Helices and loops on the surface of Rdl2, a mitochondrial thiosulfate sulfurtransferase from Saccharomycetaceae, posed a mixed chemical problem. Small residues and hydrophobic side chains lay alongside charged and hydroxyl groups, so a binder had to cover nonpolar surface while accommodating its polar surroundings. All structures and outcomes described here were computed, and no change in binding was measured.

Target sequence: MFKHSTGILSRTVSARSPTLVLRTFTTKAPKIYTFDQVRNLVEHPNDKKLLVDVREPKEVKDYKMPTTINIPVNSAPGALGLPEKEFHKVFQFAKPPHDKELIFLCAKGVRAKTAEELARSYGYENTGIYPGSITEWLAKGGADVKPKK

Starting 66-residue minibinder: QQQSPFTDEEQLLLIRARLEQILRQYRAVRAAGGSDPEIDEMLRMYQRMYRRQLRRYRRQRRRQQQ

Co-folded model of the target and the binder:
Amino acid sequence: MFKHSTGILSRTVSARSPTLVLRTFTTKAPKIYTFDQVRNLVEHPNDKKLLVDVREPKEVKDYKMPTTINIPVNSAPGALGLPEKEFHKVFQFAKPPHDKELIFLCAKGVRAKTAEELARSYGYENTGIYPGSITEWLAKGGADVKPKK
Amino acid sequence: QQQSPFTDEEQLLLIRARLEQILRQYRAVRAAGGSDPEIDEMLRMYQRMYRRQLRRYRRQRRRQQQ
Repeated sequence: MFKHSTGILSRTVSARSPTLVLRTFTTKAPKIYTFDQVRNLVEHPNDKKLLVDVREPKEVKDYKMPTTINIPVNSAPGALGLPEKEFHKVFQFAKPPHDKELIFLCAKGVRAKTAEELARSYGYENTGIYPGSITEWLAKGGADVKPKK
Repeated sequence: QQQSPFTDEEQLLLIRARLEQILRQYRAVRAAGGSDPEIDEMLRMYQRMYRRQLRRYRRQRRRQQQ
């Protein structure tokens, strides 16, 4: 088994993880989002962008960031590989279209990198990561942030 | 006691989707004339996971039919 490599490809080099990420052959790098950029997306939802929380459902029950969908990367690494009907059966919401930019976040940013790599391997070419994730979001007062009218 | 957020059927579907992707990468590497030990190990791991989950799903189906 391999753990995550920080090298050129998003390889996993963990000795012990079923979320081992397949190599990708695309050269496109994800956009890196700041707290302020994510705050703007929550306040002013954008039809072309989707915030994806990849934490486990138990963690999301403690706090759910508004506007996010939850696709847990550790328990559901194959989620974005499901056909649309099976995805809806499993998650009870629509599978994101491939032309949306998926912006991944988790508790501290580590799982979000894995999820981004998985999404690209399933054909989602426009991806982003919010590295600060829920930890930074809450530390900077994100719990009070809501969509504006 | 920690439980999966997914039913046995849902888990089977999720594992199959990953296994299908891993198989595609395995075939692509072989078609290019190579091999990749990481892909080989992942394929074996997911094949075992799929078999185990299929057995769990079949047991769950039998209990529901009683």

The binder initially used its N-terminal loop and first helix to cover the site. In the loop, Pro5 lay against target Pro57 and Ser75, and Phe6 against target Pro72, Ser75, Ala76, Val90 and Phe91. In the helix, Leu14 met target Ala76, Ala79, Leu82 and Phe91, while Glu9 and Arg16 formed salt bridges with target Lys89 and Glu86, respectively. Each variant carried substitutions in the binder and was compared with the parent, the best design up to that point.

F6W/Q21V ranked far worse than the starting design. The model could not place this variant reliably, so its contacts were unknown. Tryptophan may have been too large for the space that Phe6 occupied in the binder's loop. In the first helix, the short, β-branched valine may also have failed to reach target Tyr122 as Gln21 had.

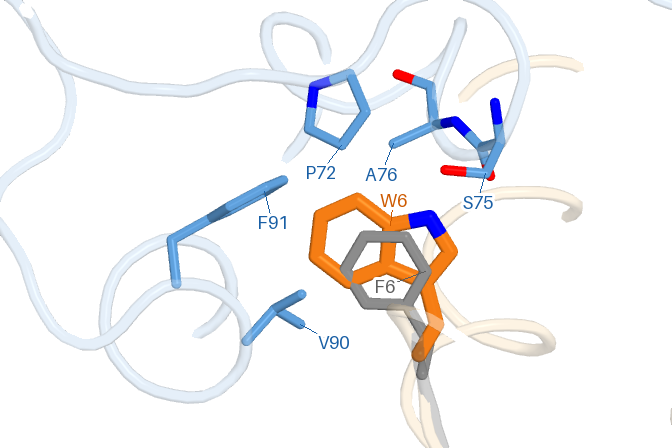
F6W, overlaid on the parent's pose, beside target Pro72, Ser75, Ala76, Val90 and Phe91, with the old side chain gray, the new one orange and target residues blue. Each close-up shows one of several predicted models, with close polar atoms joined by dashes; the text goes by what most predictions agree on, which may be fewer bonds.

With L14V/Q25N, the modelled interaction became much weaker. No dependable binding arrangement emerged. Both substitutions shortened side chains in the first helix, plausibly withdrawing Leu14 from the hydrophobic patch around target Leu82 and Phe91, and Gln25 from target Leu22. Valine and asparagine also favor helices less than the residues they replaced.

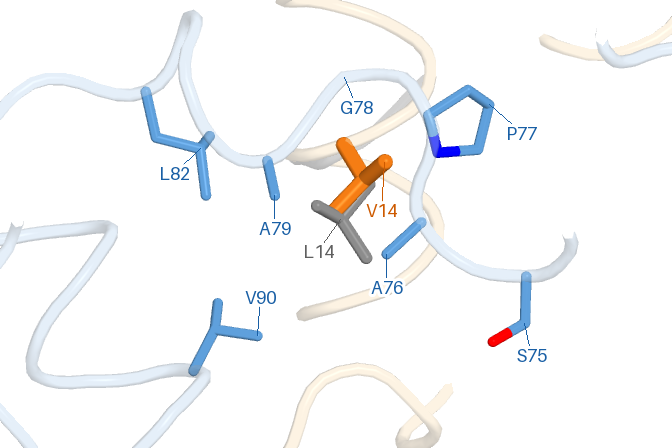
L14V, overlaid on the parent's pose, near target Ala76, Ala79, Leu82 and Val90.

Y26W/E41A was predicted to be tolerated, with essentially no change in rank, and was not retained. Neither position 26 in the binder's first helix nor position 41 in its second touched the target consistently, before or after. That probably explained why a larger ring and a lost charge mattered little, although the pose moved.

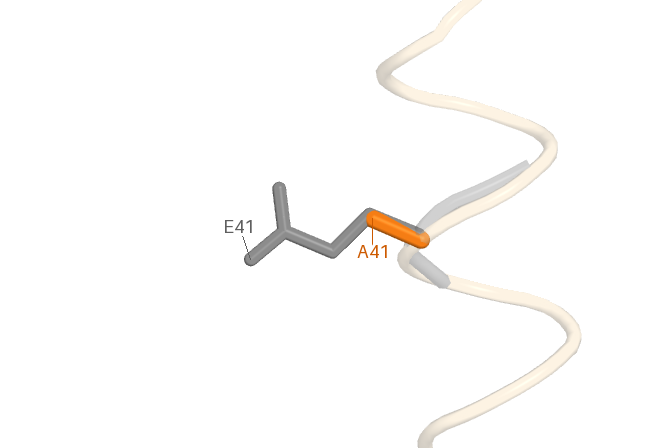
E41A, with the parent overlaid on the new pose and no target residue near enough to show.

The L14V/R16L variant was much less likely to bind, by the model. Its position on the target was unresolved. Leucine at binder position 16 could not reproduce the salt bridge to target Glu86. Since L14V had now appeared in two such variants with different partners, suspicion fell on the shorter side chain at position 14, and the value of the salt bridge remained open.

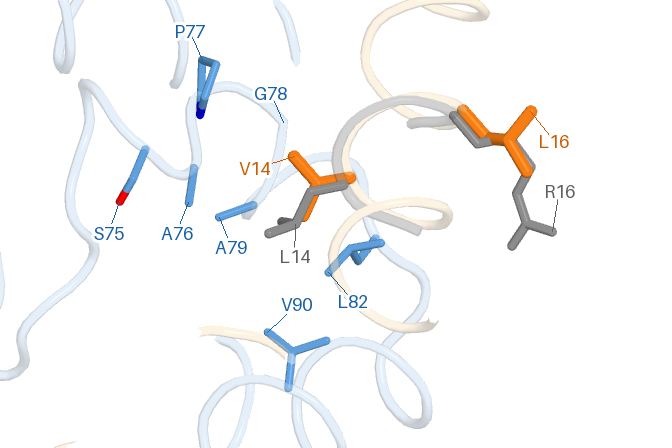
L14V and R16L, overlaid on the parent's pose, with target Ala76, Ala79, Leu82 and Val90.

Q2N/L23T ranked better and became the new parent. In the binder's loop, Gln2 had hydrogen-bonded to target Lys58, whereas Asn2 made no lasting contact. Position 23 in the first helix stayed off the interface as either leucine or threonine, so the local contacts did not explain the gain. The pose shifted, and in the new parent binder Gln3 bonded to target Lys58, while binder Gln21 bonded to target Ser121 and Tyr122.

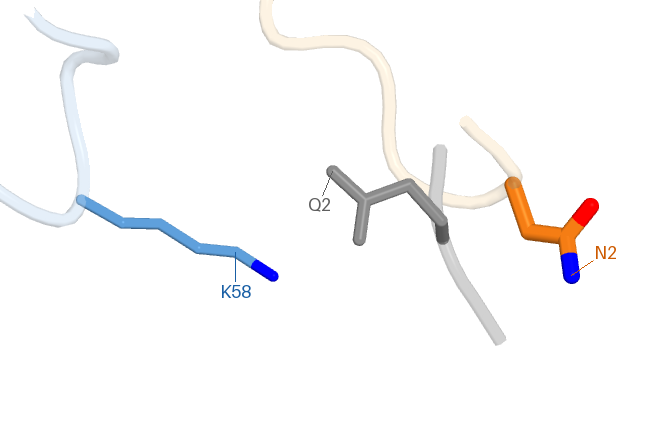
Q2N in relation to target Lys58.

Q21M/E38I left the predicted interaction about as strong as before, and the parent was kept. In a shifted pose, binder Met21 preserved the packing against target Tyr122 but gave up glutamine's hydrogen bonds. In the second helix, Ile38 lost the contact that Glu38 had made with target Val13. The result suggested that a long, unbranched side chain could serve at position 21 without hydrogen bonding.

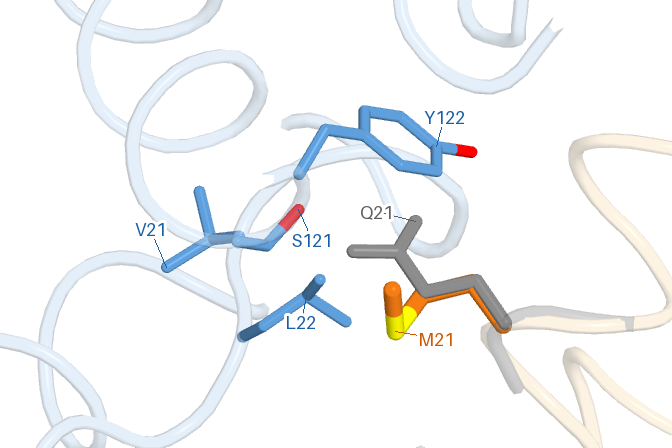
Q21M with target Val21, Leu22, Ser121 and Tyr122.

L13F/Q21E was expected to be a far weaker binder. The model settled on no trustworthy complex. Leu13, in the first helix, had only grazed target Leu82, Glu86 and Val90, and a rigid aromatic ring may have fitted that edge poorly. Glutamate kept the length of binder Gln21 but would have brought a negative charge, costly to desolvate, against target Tyr122.

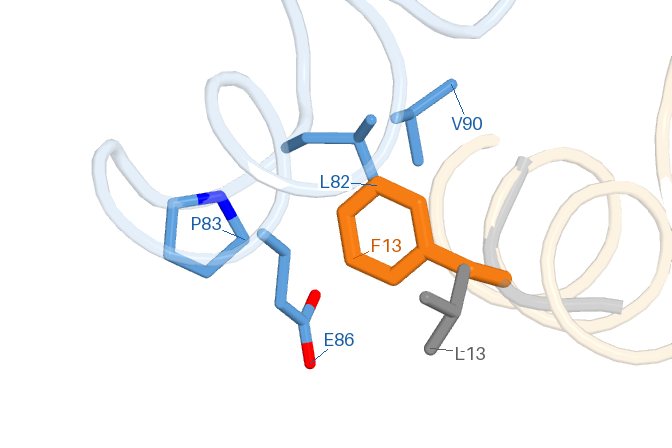
L13F, overlaid on the parent's pose, beside target Leu82, Pro83, Glu86 and Val90.

Q3Y/E38L was predicted to be strongly damaging. Binder Tyr3 lost the loop's hydrogen bond to target Lys58, and Leu38 no longer met target Val13. As the pose moved, the binder also lost contacts from Pro5 to target Ser75 and from Arg18 to target Gly78, along with the hydrogen bond from Gln21 to target Ser121. The Val13 contact had been dispensable in Q21M/E38I, making this wider loosening the likelier explanation.

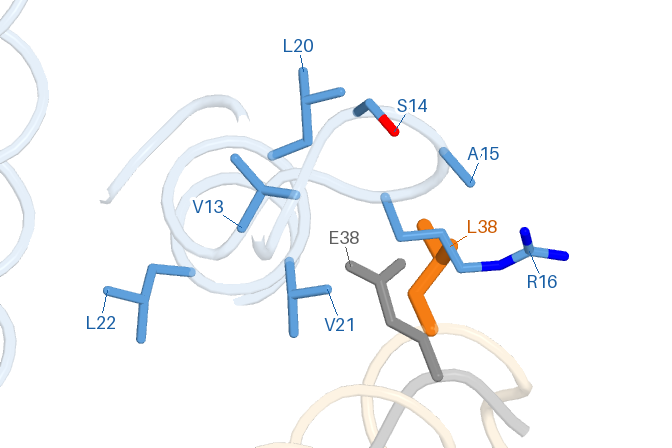
E38L near target Val13, Arg16, Leu20 and Leu22.

For F6Y/L13Q, the predicted likelihood of binding dropped sharply. No reliable pose was available to inspect. Tyrosine added only a hydroxyl to binder Phe6, but that group might have been crowded or left without a partner among target Pro72, Val90 and Phe91. Glutamine simultaneously made position 13 polar beside target Leu82 and Val90, and either change could have been responsible.

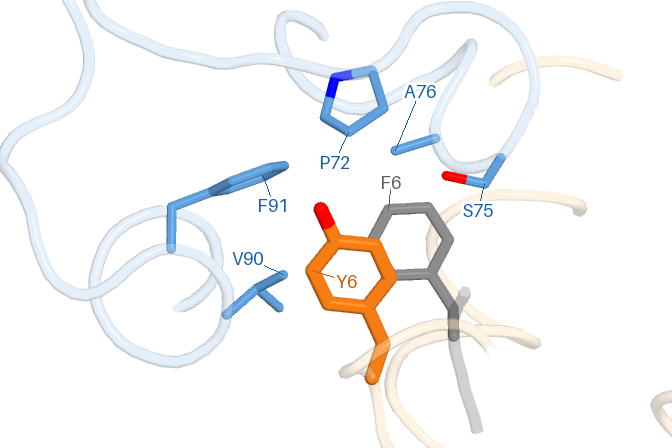
F6Y among target Pro72, Ser75, Ala76, Val90 and Phe91.

L13F/R48L ranked far below the parent. The binder again lacked a well-defined placement. Arg48, in its second helix, had made no persistent target contact, so the recurring phenylalanine at position 13 was the more direct suspect. Even a lightly contacting position may have had little room to spare, although an effect of R48L on the binder's fold could not be excluded.

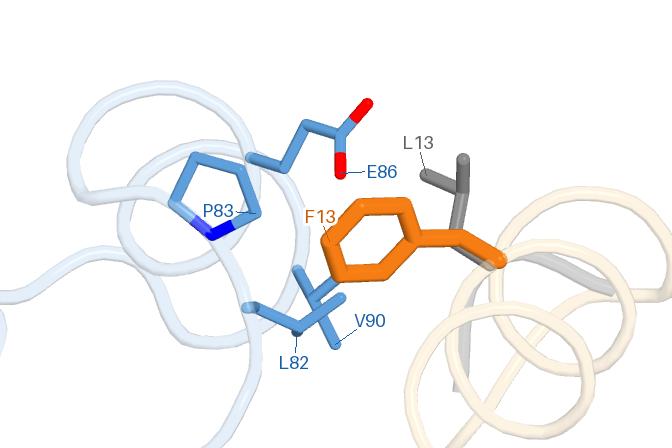
L13F, overlaid on the parent's pose, with target Leu82, Pro83, Glu86 and Val90.

L14M/R44H greatly weakened the modelled interaction. The bound arrangement became uncertain. Binder Arg44 lay in the second helix without a regular target partner, which directed attention to position 14. Methionine preserved hydrophobicity there but replaced a compact fork with a longer, flexible chain, suggesting that the patch at target Ala76, Ala79, Leu82 and Phe91 was sensitive to shape.

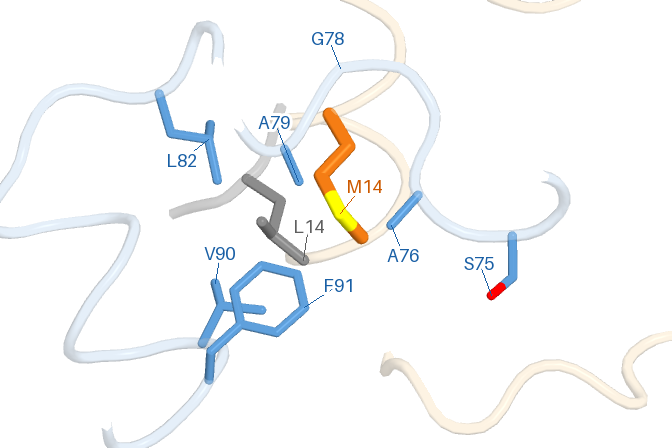
L14M near target Ala76, Ala79, Leu82 and Phe91.

By the model, L13I/L14H was far less likely to bind. It could not be positioned with any assurance. Histidine would have put a polar ring into the hydrophobic patch occupied by binder Leu14, while isoleucine moved the branch of the neighboring side chain closer to the helix backbone. Both were plausible liabilities.

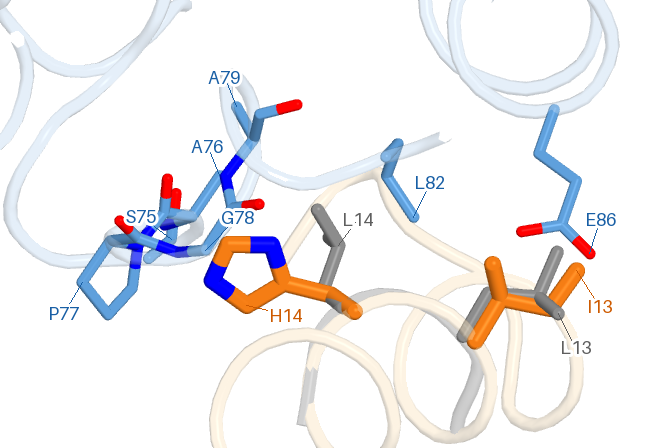
L13I and L14H, overlaid on the parent's pose, near target Ala76, Ala79, Leu82 and Glu86.

E38D/Y46F, both in the second helix, was predicted to be highly damaging. Binder Asp38 exchanged the contact with target Val13 for packing and a salt bridge with target Arg16, and Phe46 lost tyrosine's marginal contact with target Pro18 and Pro77. In the altered pose, binder Gln21 lost its hydrogen bonds but came to rest against target Ser121, and binder Ala17 gained a backbone hydrogen bond to target Tyr122. A new ion pair was thus no guarantee of a better prediction.

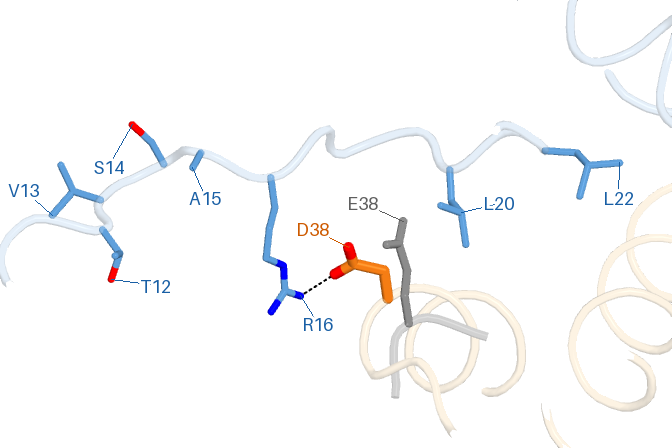
E38D with target Val13, Arg16, Leu20 and Leu22.

I15T/S35R was expected to be a stronger binder and replaced the parent. Position 15 in the first helix made no regular target contact in either form, and Arg35, in the loop between the helices, lost serine's faint contact with target Arg11. The pose shifted, with binder Ala17 and Gln21 undergoing the same rearrangement as in E38D/Y46F. Because that rearrangement accompanied opposite outcomes, it could not by itself explain either, and the source of the gain remained unclear.

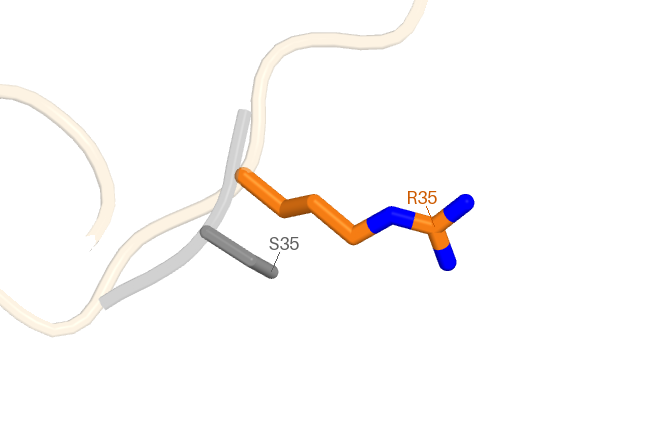
S35R, with no target residue near enough to show.

E10A/M42L was predicted to be advantageous and was carried forward. In the first helix, Ala10 maintained the contact that Glu10 had made with target Val90. In the second, Leu42 gave up methionine's contacts with target Pro18 and Leu22, and the pose moved. Alanine favors helices and removed a carboxylate from beside a nonpolar side chain, which may have helped, but its contribution was not separated from that of M42L.

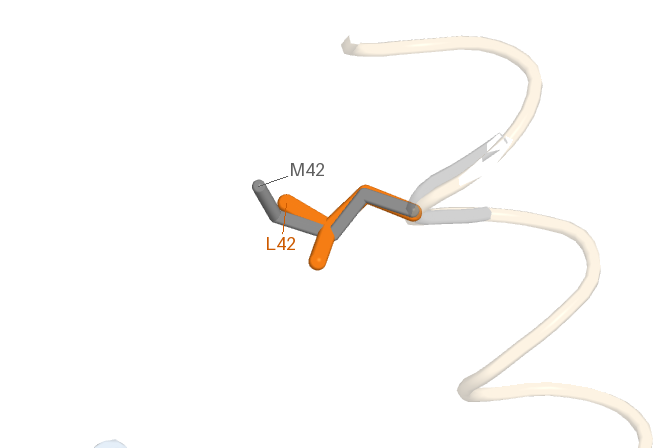
M42L, with the parent overlaid on the new pose and no target residue near enough to show.

L14Y/D36V ranked much worse than this new parent. The model found no convincing way to seat it on the target. Binder Asp36, in the connecting loop, no longer had a consistent target partner in the parent, whereas Leu14 still met the patch around target Leu82 and Phe91. Tyrosine was probably too bulky or polar there, in keeping with the preference for leucine's shape suggested by valine, methionine and histidine.

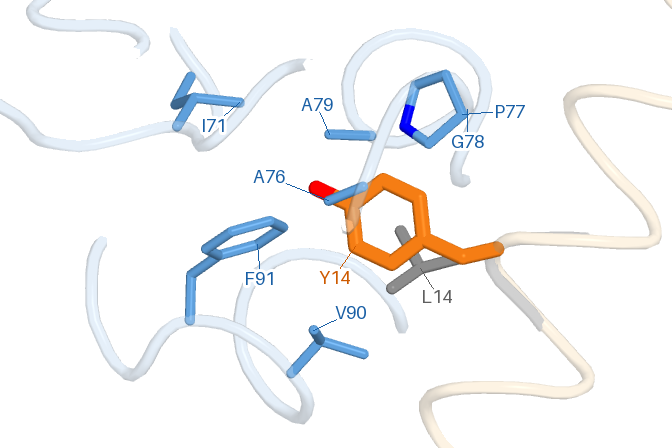
L14Y, overlaid on the parent's pose, near target Ala76, Ala79, Val90 and Phe91.

The modelled interaction grew much weaker with A10V/Q21I. Binder Val10 still met target Val90, and Ile21 kept target Tyr122 but lost Ser121. The pose shifted, breaking the salt bridges to target Lys89 and Glu86 and separating binder Leu14 from target Phe91. The β-branched side chains may have disturbed how the first helix sat, so that added hydrophobicity came at the expense of contacts elsewhere.

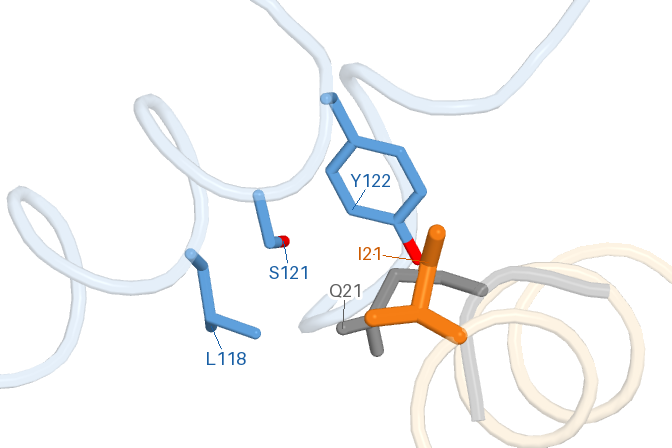
Q21I beside target Leu118, Ser121 and Tyr122.

A17F/R18M made binding far less likely, according to the model. In the first helix, Phe17 kept alanine's contacts with target Gly78 and Gly81 and added packing against Leu82 and Tyr122. Binder Met18 kept target Pro77 but exchanged Leu118 for Pro18, and both positions lost their backbone hydrogen bonds to target Tyr122. Binder Leu14 moved off target Ala79 and Leu82 toward Val90, and binder Leu13 left target Glu86. The large ring may have wedged the helix away from a surface that alanine could approach closely.

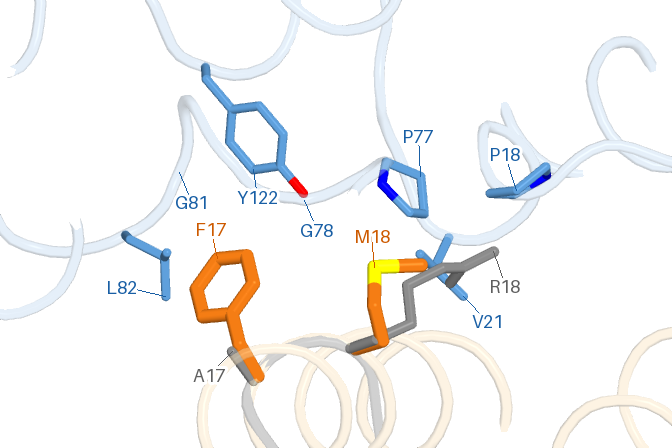
A17F and R18M, with the parent overlaid on the new pose, near target Pro77, Gly78, Gly81, Leu82 and Tyr122.

P5V/F6M was expected to bind much more weakly. As the pose changed, binder Val5 lost proline's contacts with target Pro57 and Ser75 and only brushed Val90. Binder Met6 retained target Ser75 but left Pro72, Ala76, Val90 and Phe91. Replacing a conformationally restricted proline and a flat aromatic ring probably deprived the loop of both its shape and its anchor.

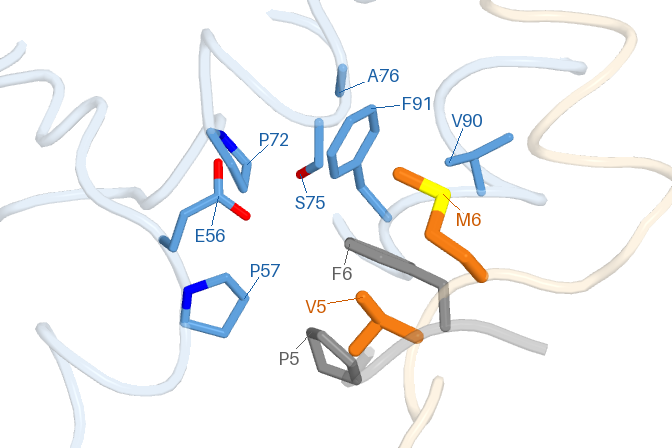
P5V and F6M with target Pro57, Pro72, Ser75, Ala76, Val90 and Phe91.

The best design overall carried Q2N/E10A/I15T/L23T/S35R/M42L. It ranked far better than the starting design, and its interface was predicted with confidence.

Final sequence: QNQSPFTDEAQLLLTRARLEQITRQYRAVRAAGGRDPEIDELLRMYQRMYRRQLRRYRRQRRRQQQ

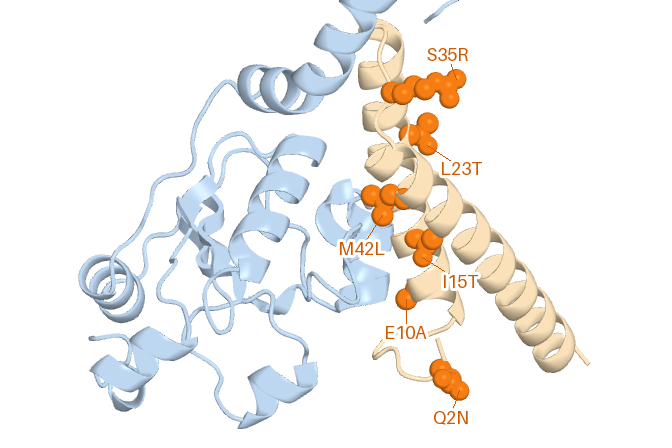
The final complex, with the target pale blue, the binder pale orange and the side chains that differ from the start shown as orange spheres.

The predictions favored a binder that preserved closely fitting hydrophobic anchors: Phe6 against target Pro72, Ser75, Ala76, Val90 and Phe91, supported by Pro5, and Leu14 against target Ala76, Ala79, Leu82 and Phe91. They also favored keeping leucine at binder position 13, with small alanines at position 10, facing target Val90, and position 17, facing target Gly78 and Gly81. A long, unbranched, neutral side chain suited position 21 beside target Tyr122. The preferred polar arrangement paired binder Glu9 with target Lys89 and binder Arg16 with target Glu86. Binder Arg18 lay along target Pro77 and Leu118, positions 17 and 18 made backbone hydrogen bonds to target Tyr122, and binder Arg24 bonded to the backbone of target Ser121.

The predictions argued against reshaping the anchors or making them polar, adding bulk at binder positions 13 and 17, and introducing β-branching at positions 10 and 21 or negative charge at 21. Because substitutions were always made in pairs, these preferences remained inferences. The predicted gains came from changes at the margins of the interface or outside it, with the central hydrophobic side chains left in place.